Mutations in a minibinder against a Camelineae S-protein homolog

The target was an S-protein homolog from Camelineae. Its binding site lay mainly on strands bearing aromatic, aliphatic and charged side chains, with contributions from loops and a helical segment.

Target sequence: MKLRVTIFLMVVCLYTENVIGGSVFIYNNLPHGHYLQVKCKSGDTNLGFHVRRPGRFYNYAFTDHILGKTLYWCHLWKGKNWEDHVVIVAYESRDLPHRDNWVRWSARESGIYQNVNGEERFRFRYNWDGHV

Starting binder, a helical design of 78 residues: DDEEEEQRLKDEFFDKVDAAFQRMMRRLRRRRRAAGGGSDDAEIKREHLRAFNEETGRISKDMRRKFKEFEERKRRRQ

Predicted complex (target, then binder):
């Protein structure tokens, strides 16, 4: 009786803990009608190439690894000219405060800004490559 | 075919940058293990990202030259 209840509770807890996940949002907040192009990857996953019009965003969600080893990096381009490119560490579980984080990125003319879990401000993190 | 050549140049750029990123992450992870974690972990990450950004800047400059040459060839063919 007690052992079966204990095993059942452990299985239920493992299921609920295994649904620990994160999400990434990448907003096009560029001026002058510029498109944002995004290509994100992890060690085993290629999310492909996406284009977003001004004011739109690209997002994805994932189940975080139990060992906290989730890493996504993203190529970002602004405009048409190939020259305004940066790679960001879009999500790294090790460096985030919770087990399930909501990470938002704002791509702006001045750089790439991050907001973690609805904190009060977006914080500058990256310059655009080749422009600063 | 111009579209195929452009795609090959894009893929070359992505491959070079991704390879550089993964090399940086391997170095970062080794350094984090050697330091044993602790208070300088964020600083170690920032320094590795700074070096990666410098390398990516050089890769981007080289690829911009190749894209400029591609656009010139494309214009002459038209």
């Amino acid at each position: 009786m007690k052992l079966r209840v204990t095993i059942f509770l452990m299985v239920v807890c493992l299921y609920t803990e295994n649904v620990i996940g994160g999400s990434v949002f990448i907003y096009n907040n560029l001026p002058h009608g510029h498109y944002l192009q995004v290509k994100c990857k992890s060690g085993d996953t290629n999310l492909g190439f996406h284009v977003r019009r001004p004011g739109r965003f690209y997002n994805y969600a994932f189940t975080d690894h139990i060992l906290g080893k989730t890493l996504y990096w993203c190529h970002l381009w602004k405009g048409k000219n190939w020259e305004d490119h940066v790679v960001i560490v879009a999500y790294e579980s090790r460096d985030l405060p919770h087990r399930d984080n909501w990470v938002r990125w704002s791509a702006r003319e001045s750089g790439i800004y991050q907001n973690v879990n609805g904190e009060e401000r977006f914080r500058f993190r990256y310059n655009w490559d080749g422009h600063v | 075919d111009d579209e195929e050549e452009e795609q090959r140049l894009k893929d070359e750029f992505f491959d070079k940058v991704d390879a550089a990123f993964q090399r940086m992450m391997r170095r970062l992870r080794r350094r984090r293990r050697a330091a044993g974690g602790g208070s300088d972990d964020a600083e170690i990450k920032r320094e590795h990202l700074r070096a990666f950004n410098e390398e990516t800047g050089r890769i981007s400059k080289d690829m911009r030259r190749k894209f400029k040459e591609f656009e010139e060839r494309k214009r002459r063919r038209q």

All structures and changes in binding came from computation, not from measurement. Each step mutated the binder, starting from the best design so far, and was judged against that design.

Step 1. Phe52Val, Asn53Leu and Phe67Ala together were predicted to destabilize the complex severely. On binder helix 2, Phe52 had rested on target Val87 and Phe67 on target Trp82, while Asn53 had no steady partner. The variant could not be placed reliably. Loss of the rings was a plausible cause, but no mutation was tested alone.

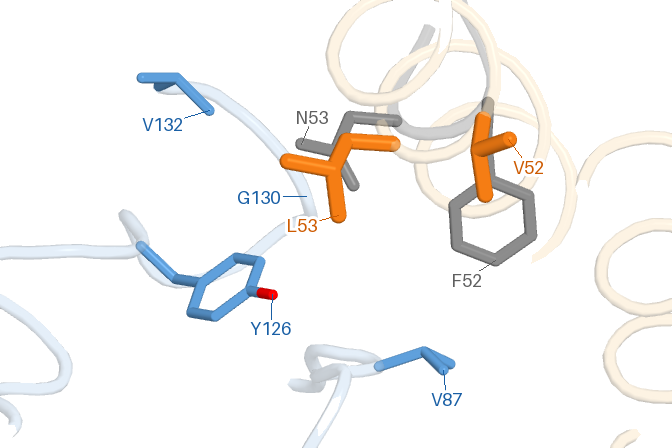
Asn53Leu and Phe52Val near target Val87, Tyr126, Gly130 and Val132, with old side chains in gray, new ones in orange and target residues in blue. Dashes in these pictures mark polar contacts in a single prediction; the text follows the consensus of the predictions, so the two can differ.

Step 2. With Phe13Met, computed binding went down sharply. Phe13, on binder helix 1, had lain against target Trp77 and His85, and with methionine no dependable binding mode emerged. A flexible chain was probably a poor substitute for a flat ring on this aromatic surface.

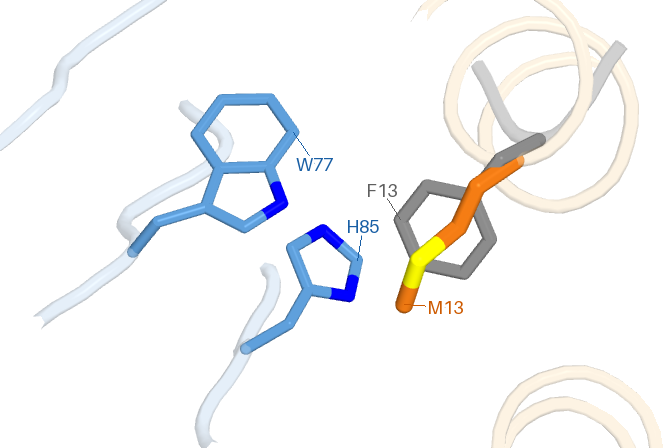
Phe13Met with target Trp77 and His85.

Step 3. Phe13Trp, Gln22Leu and Ser60Thr were jointly predicted to stabilize the complex, and all were carried forward. Binder Trp13 retained target Trp77 and His85 and also reached Trp82. Binder Leu22 met target Trp73, as glutamine had, and binder position 60 remained without a steady contact. Binder Phe14 lost target His75. This step alone could not assign the gain to any one mutation.

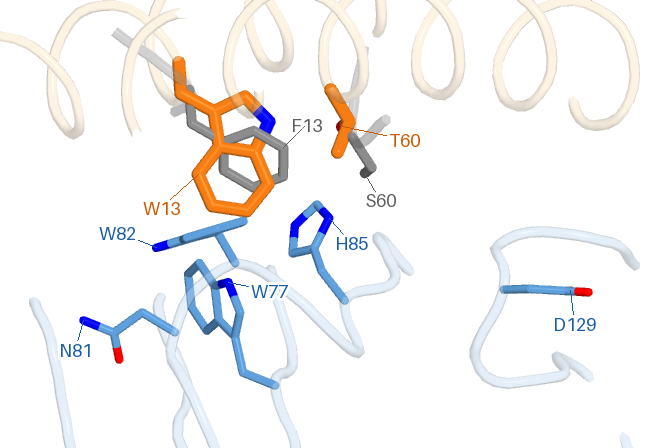
Phe13Trp and Ser60Thr with target Trp77, Asn81, Trp82, His85 and Asp129.

Step 4. Leu49Trp lowered computed binding. On binder helix 2, leucine had touched target Tyr126 and Val132, whereas tryptophan met target Val89, Tyr126 and His131. Binder Trp13 lost target Trp77, and binder Lys45 lost its salt bridge to target Glu92, suggesting that the added bulk disturbed the fit elsewhere.

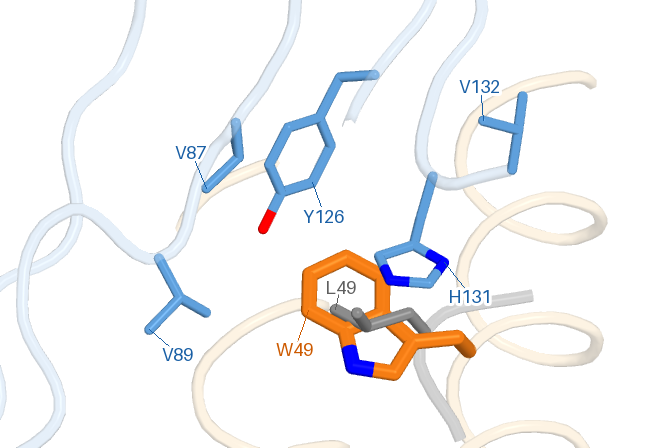
Leu49Trp among target Val87, Val89, Tyr126, His131 and Val132.

Step 5. Arg32Gln was predicted to destabilize the complex. Arg32, on binder helix 1, had formed salt bridges with target Glu92 and Asp95 while lying against target Arg94. Neutral glutamine kept none of these contacts. Attraction to the carboxylates apparently outweighed any repulsion between the arginines.

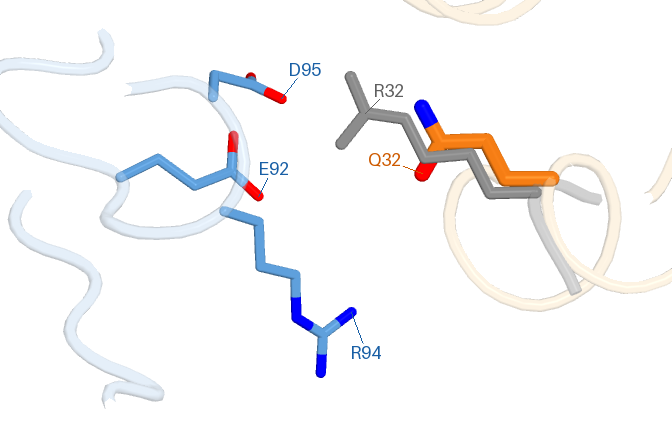
Arg32Gln with target Glu92, Arg94 and Asp95.

Step 6. Combining Phe21Arg, Leu22Tyr and Arg29Glu sent computed binding down steeply. Binder Phe21 had sat among target Leu71, Trp73, Val87 and Val89, with binder Leu22 on target Trp73 and binder Arg29 grazing target Leu71. The variant's placement was uncertain. A charge in that nonpolar patch was probably costly, although the mutations' effects could not be separated.

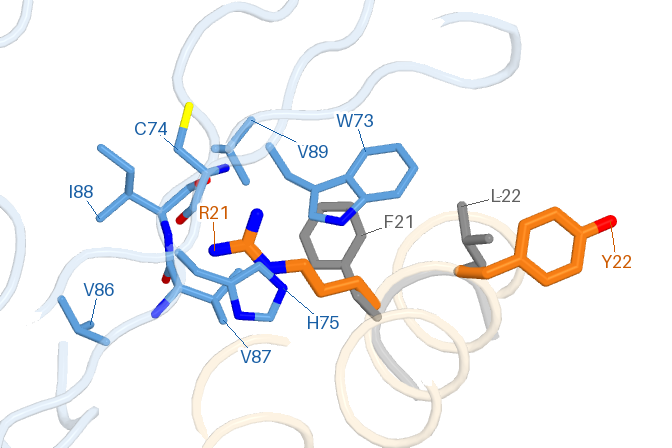
Phe21Arg and Leu22Tyr, superimposed on the earlier design's pose, near target Trp73, His75, Val87 and Val89.

Step 7. After Arg29Ala, computed binding went down. Arg29, on binder helix 1, had only brushed target Leu71, and alanine made no lasting contact. So marginal an interaction did not explain the decline.

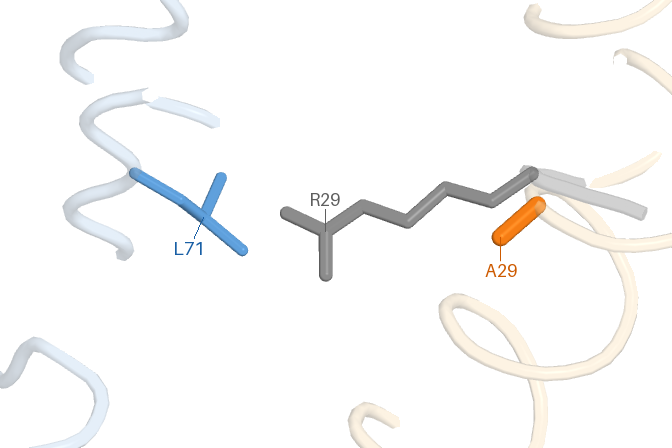
Arg29Ala beside target Leu71.

Step 8. Trp13Arg was predicted to destabilize the complex greatly. Packing against target Trp77, Trp82 and His85 gave way to a hydrogen bond with the backbone of target Trp82, and binder Phe67 lost its contact with that residue. New packing by binder Phe14, Val17 and Asp18 did not compensate. Like methionine, arginine lacked the aromatic ring that this position seemed to need.

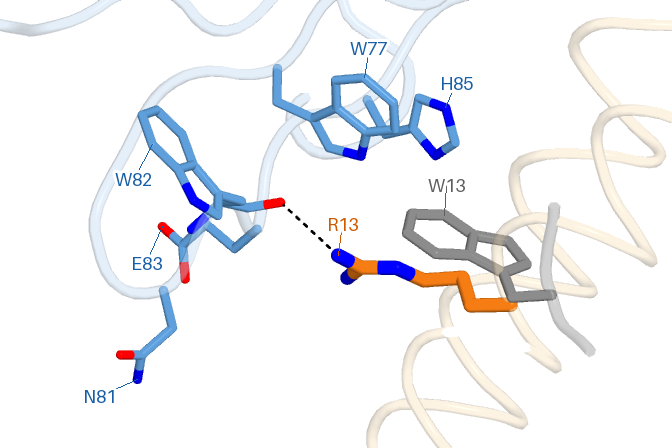
Trp13Arg with target Trp77, Trp82, Glu83 and His85.

Step 9. Phe14Asp caused a large drop in computed binding. Phe14, on binder helix 1, had leaned on target Lys39 and Trp77, and the aspartate variant had no well-defined position on the target. Even with a lysine nearby, a short carboxylate presumably could not replace the ring's nonpolar surface.

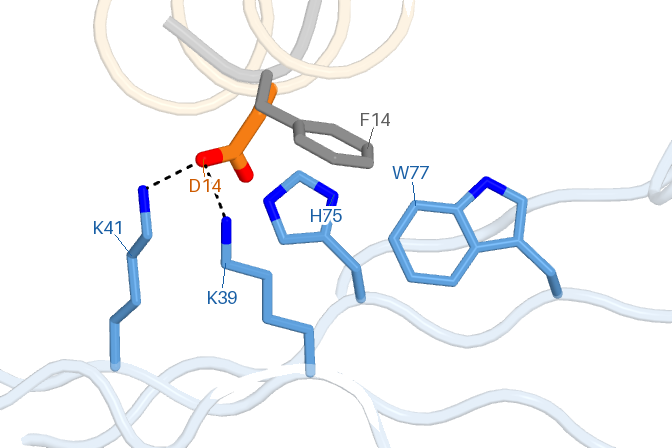
Phe14Asp with target Lys39, Lys41, His75 and Trp77.

Step 10. Trp13Phe, a return to the starting residue, raised computed binding and was kept. Binder Phe13 held target Trp82 and His85 but not Trp77, and binder Phe14 regained target His75. The smaller ring may have let its neighbor settle better. The best design so far now differed from the start only by Gln22Leu and Ser60Thr, implying that this pair, or one of its members, had supplied the gain in step 3.

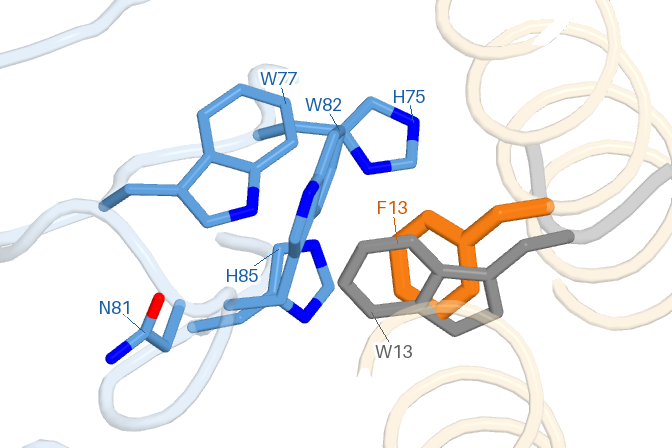
Trp13Phe with target His75, Trp77, Trp82 and His85.

Step 11. Arg64Glu was predicted to destabilize the complex strongly. Arg64, on binder helix 2, had hydrogen-bonded to the backbone of target Trp82 and Glu83 and rested against the latter. Glutamate could not donate those bonds and brought a negative charge close to target Glu83, so repulsion probably contributed.

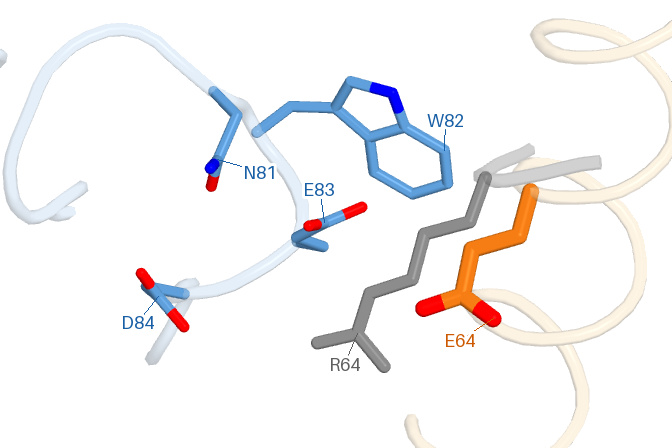
Arg64Glu beside target Asn81, Trp82, Glu83 and Asp84.

Step 12. Ala19Glu left computed binding essentially unchanged and was not retained. Neither side chain at this position on binder helix 1 engaged the target consistently, which probably explained why a charge was tolerated.

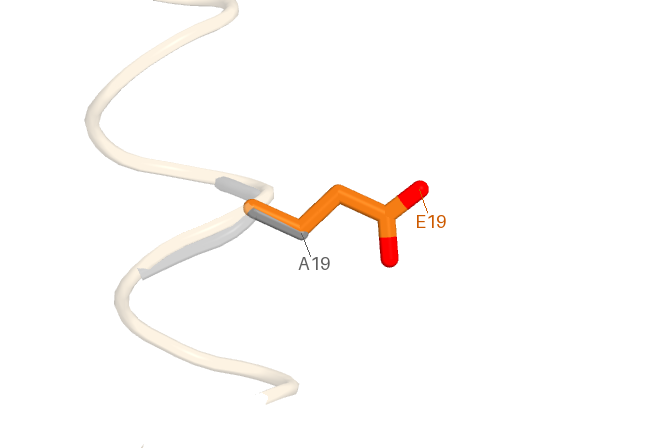
Ala19Glu, with no target residue close enough to be drawn.

Step 13. Lys10Trp made little difference to predicted binding and was set aside. Either residue, on binder helix 1, lay against target Trp82. Binder Thr60 gained contact with that tryptophan while binder Phe14 lost it, so packing seemed to be redistributed without net benefit.

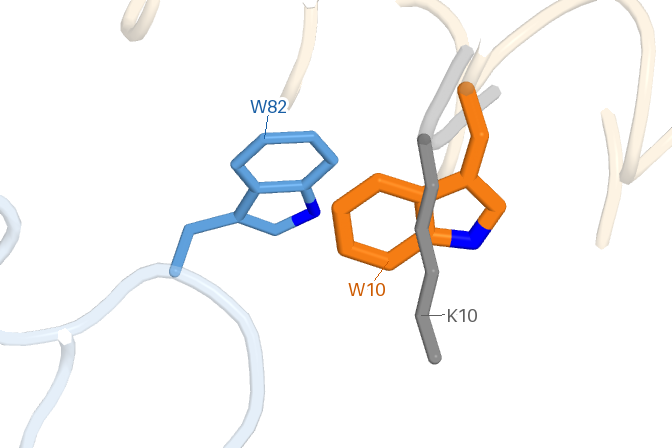
Lys10Trp beside target Trp82.

Step 14. With Leu22Tyr alone, computed binding went down. Leucine had lain against target Trp73, but tyrosine found no steady partner, and binder Asp18 also stopped packing there. Binder Val17, Leu49 and Thr56 gained target contacts, while binder Asn53 lost target Gly130. The large, rigid ring probably fitted poorly beside target Trp73.

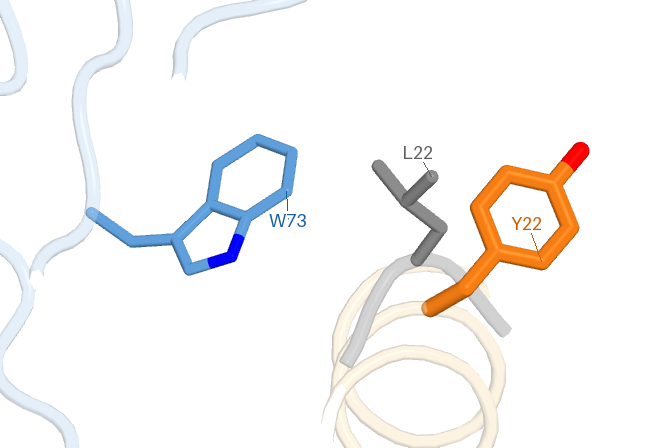
Leu22Tyr beside target Trp73.

Step 15. Arg64Lys was predicted to be about neutral, and arginine stayed. Lysine only skimmed target Trp82 and Glu83, without arginine's hydrogen bonds to their backbone. Taken with step 11, this suggested that charge mattered more here than those bonds.

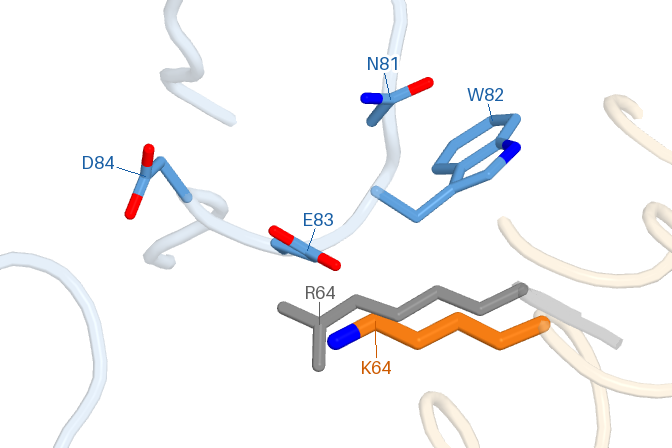
Arg64Lys with target Asn81, Trp82, Glu83 and Asp84.

Step 16. Thr56Lys was predicted to stabilize the complex and became part of the best design so far. Threonine, on binder helix 2, had lacked a steady contact. Lysine lay along target His85, hydrogen-bonded to its side chain and backbone, and formed a salt bridge with target Asp129. Its length and charge likely brought these partners within reach. Meanwhile, target Trp82 gained contact with binder Met63 and lost it with binder Phe14.

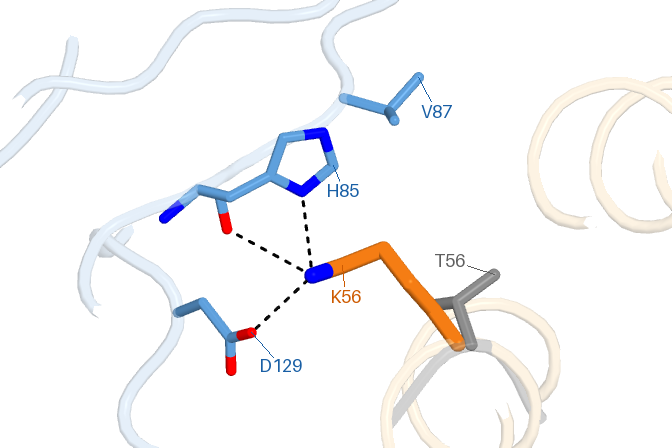
Thr56Lys with target His85, Val87 and Asp129.

Step 17. When Phe21Asp, Gly57His and Phe67Leu were combined, computed binding fell sharply. Binder Phe21 had covered target Trp73, Val87 and Val89, binder Gly57 had just reached target His131, and binder Phe67 had met target Trp82. No reliable complex was obtained. As in step 6, a charge at binder position 21 was a likely but unisolated cause.

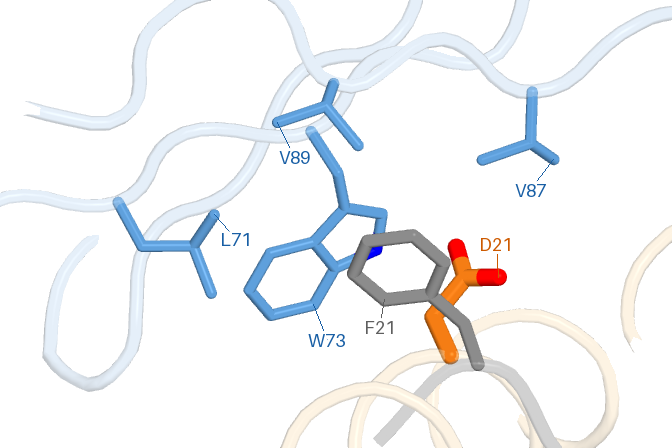
Phe21Asp, superimposed on the earlier design's pose, among target Leu71, Trp73, Val87 and Val89.

Step 18. Arg64Lys, now in the binder carrying Lys56, again left computed binding about level and was not adopted. Arginine had rested on target Glu83. Lysine touched target Trp82 and Glu83 and formed a salt bridge with the latter, while binder Met63 lost target Trp82. Either positive residue appeared adequate.

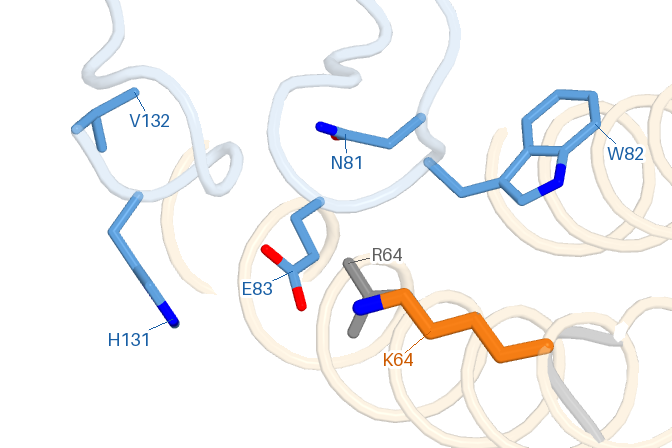
Arg64Lys with target Trp82, Glu83, His131 and Val132.

Step 19. Lys45His was predicted to destabilize the complex. Lys45, on binder helix 2, had lain against target Val89 and formed salt bridges with target Glu92 and Asp95. Histidine scarcely reached those carboxylates, and was probably too short and too weakly charged to pair with them.

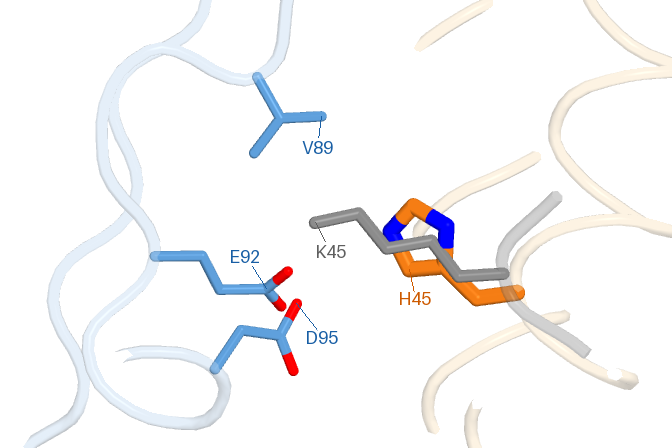
Lys45His with target Val89, Glu92 and Asp95.

The best design overall came from step 16 and carried Gln22Leu, Thr56Lys and Ser60Thr. Its computed binding was far above that of the start, and its interface was modelled with confidence.

Final sequence: DDEEEEQRLKDEFFDKVDAAFLRMMRRLRRRRRAAGGGSDDAEIKREHLRAFNEEKGRITKDMRRKFKEFEERKRRRQ

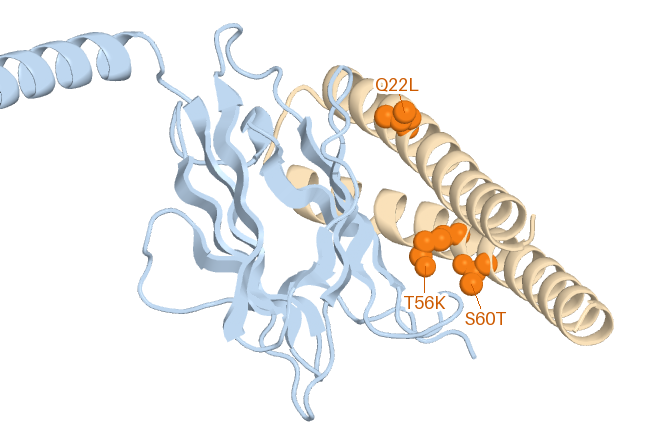
The whole final complex, with the target in pale blue, the binder in pale orange and side chains that differ from the start as orange spheres.

The predictions favored a nonpolar binder face supported by complementary charges. On binder helix 1, position 13 called for an aromatic ring against target Trp82 and His85, with phenylalanine preferred to tryptophan. Binder Phe14 covered target Lys39, His75 and Trp77, and leucine suited binder position 22, beside target Trp73, better than tyrosine. Binder Phe21 sat on target Trp73, Val87 and Val89, binder Phe52 on target Val87 and binder Phe67 on target Trp82, although these rings were replaced only in combinations. Binder Asp18, never mutated, made polar contacts with target Lys41, Trp73 and His75.

The models also favored long, positive binder side chains facing the target's acids: Arg32 and Lys45 at target Glu92 and Asp95, Lys56 at target Asp129 and His85, and arginine or lysine at position 64 beside target Glu83. They argued against nonaromatic residues at binder position 13, aspartate at 14, probably either charge at 21, bulky rings at 22 and 49, alanine at 29, loss of positive charge at 32 or 45, and an acid at 64.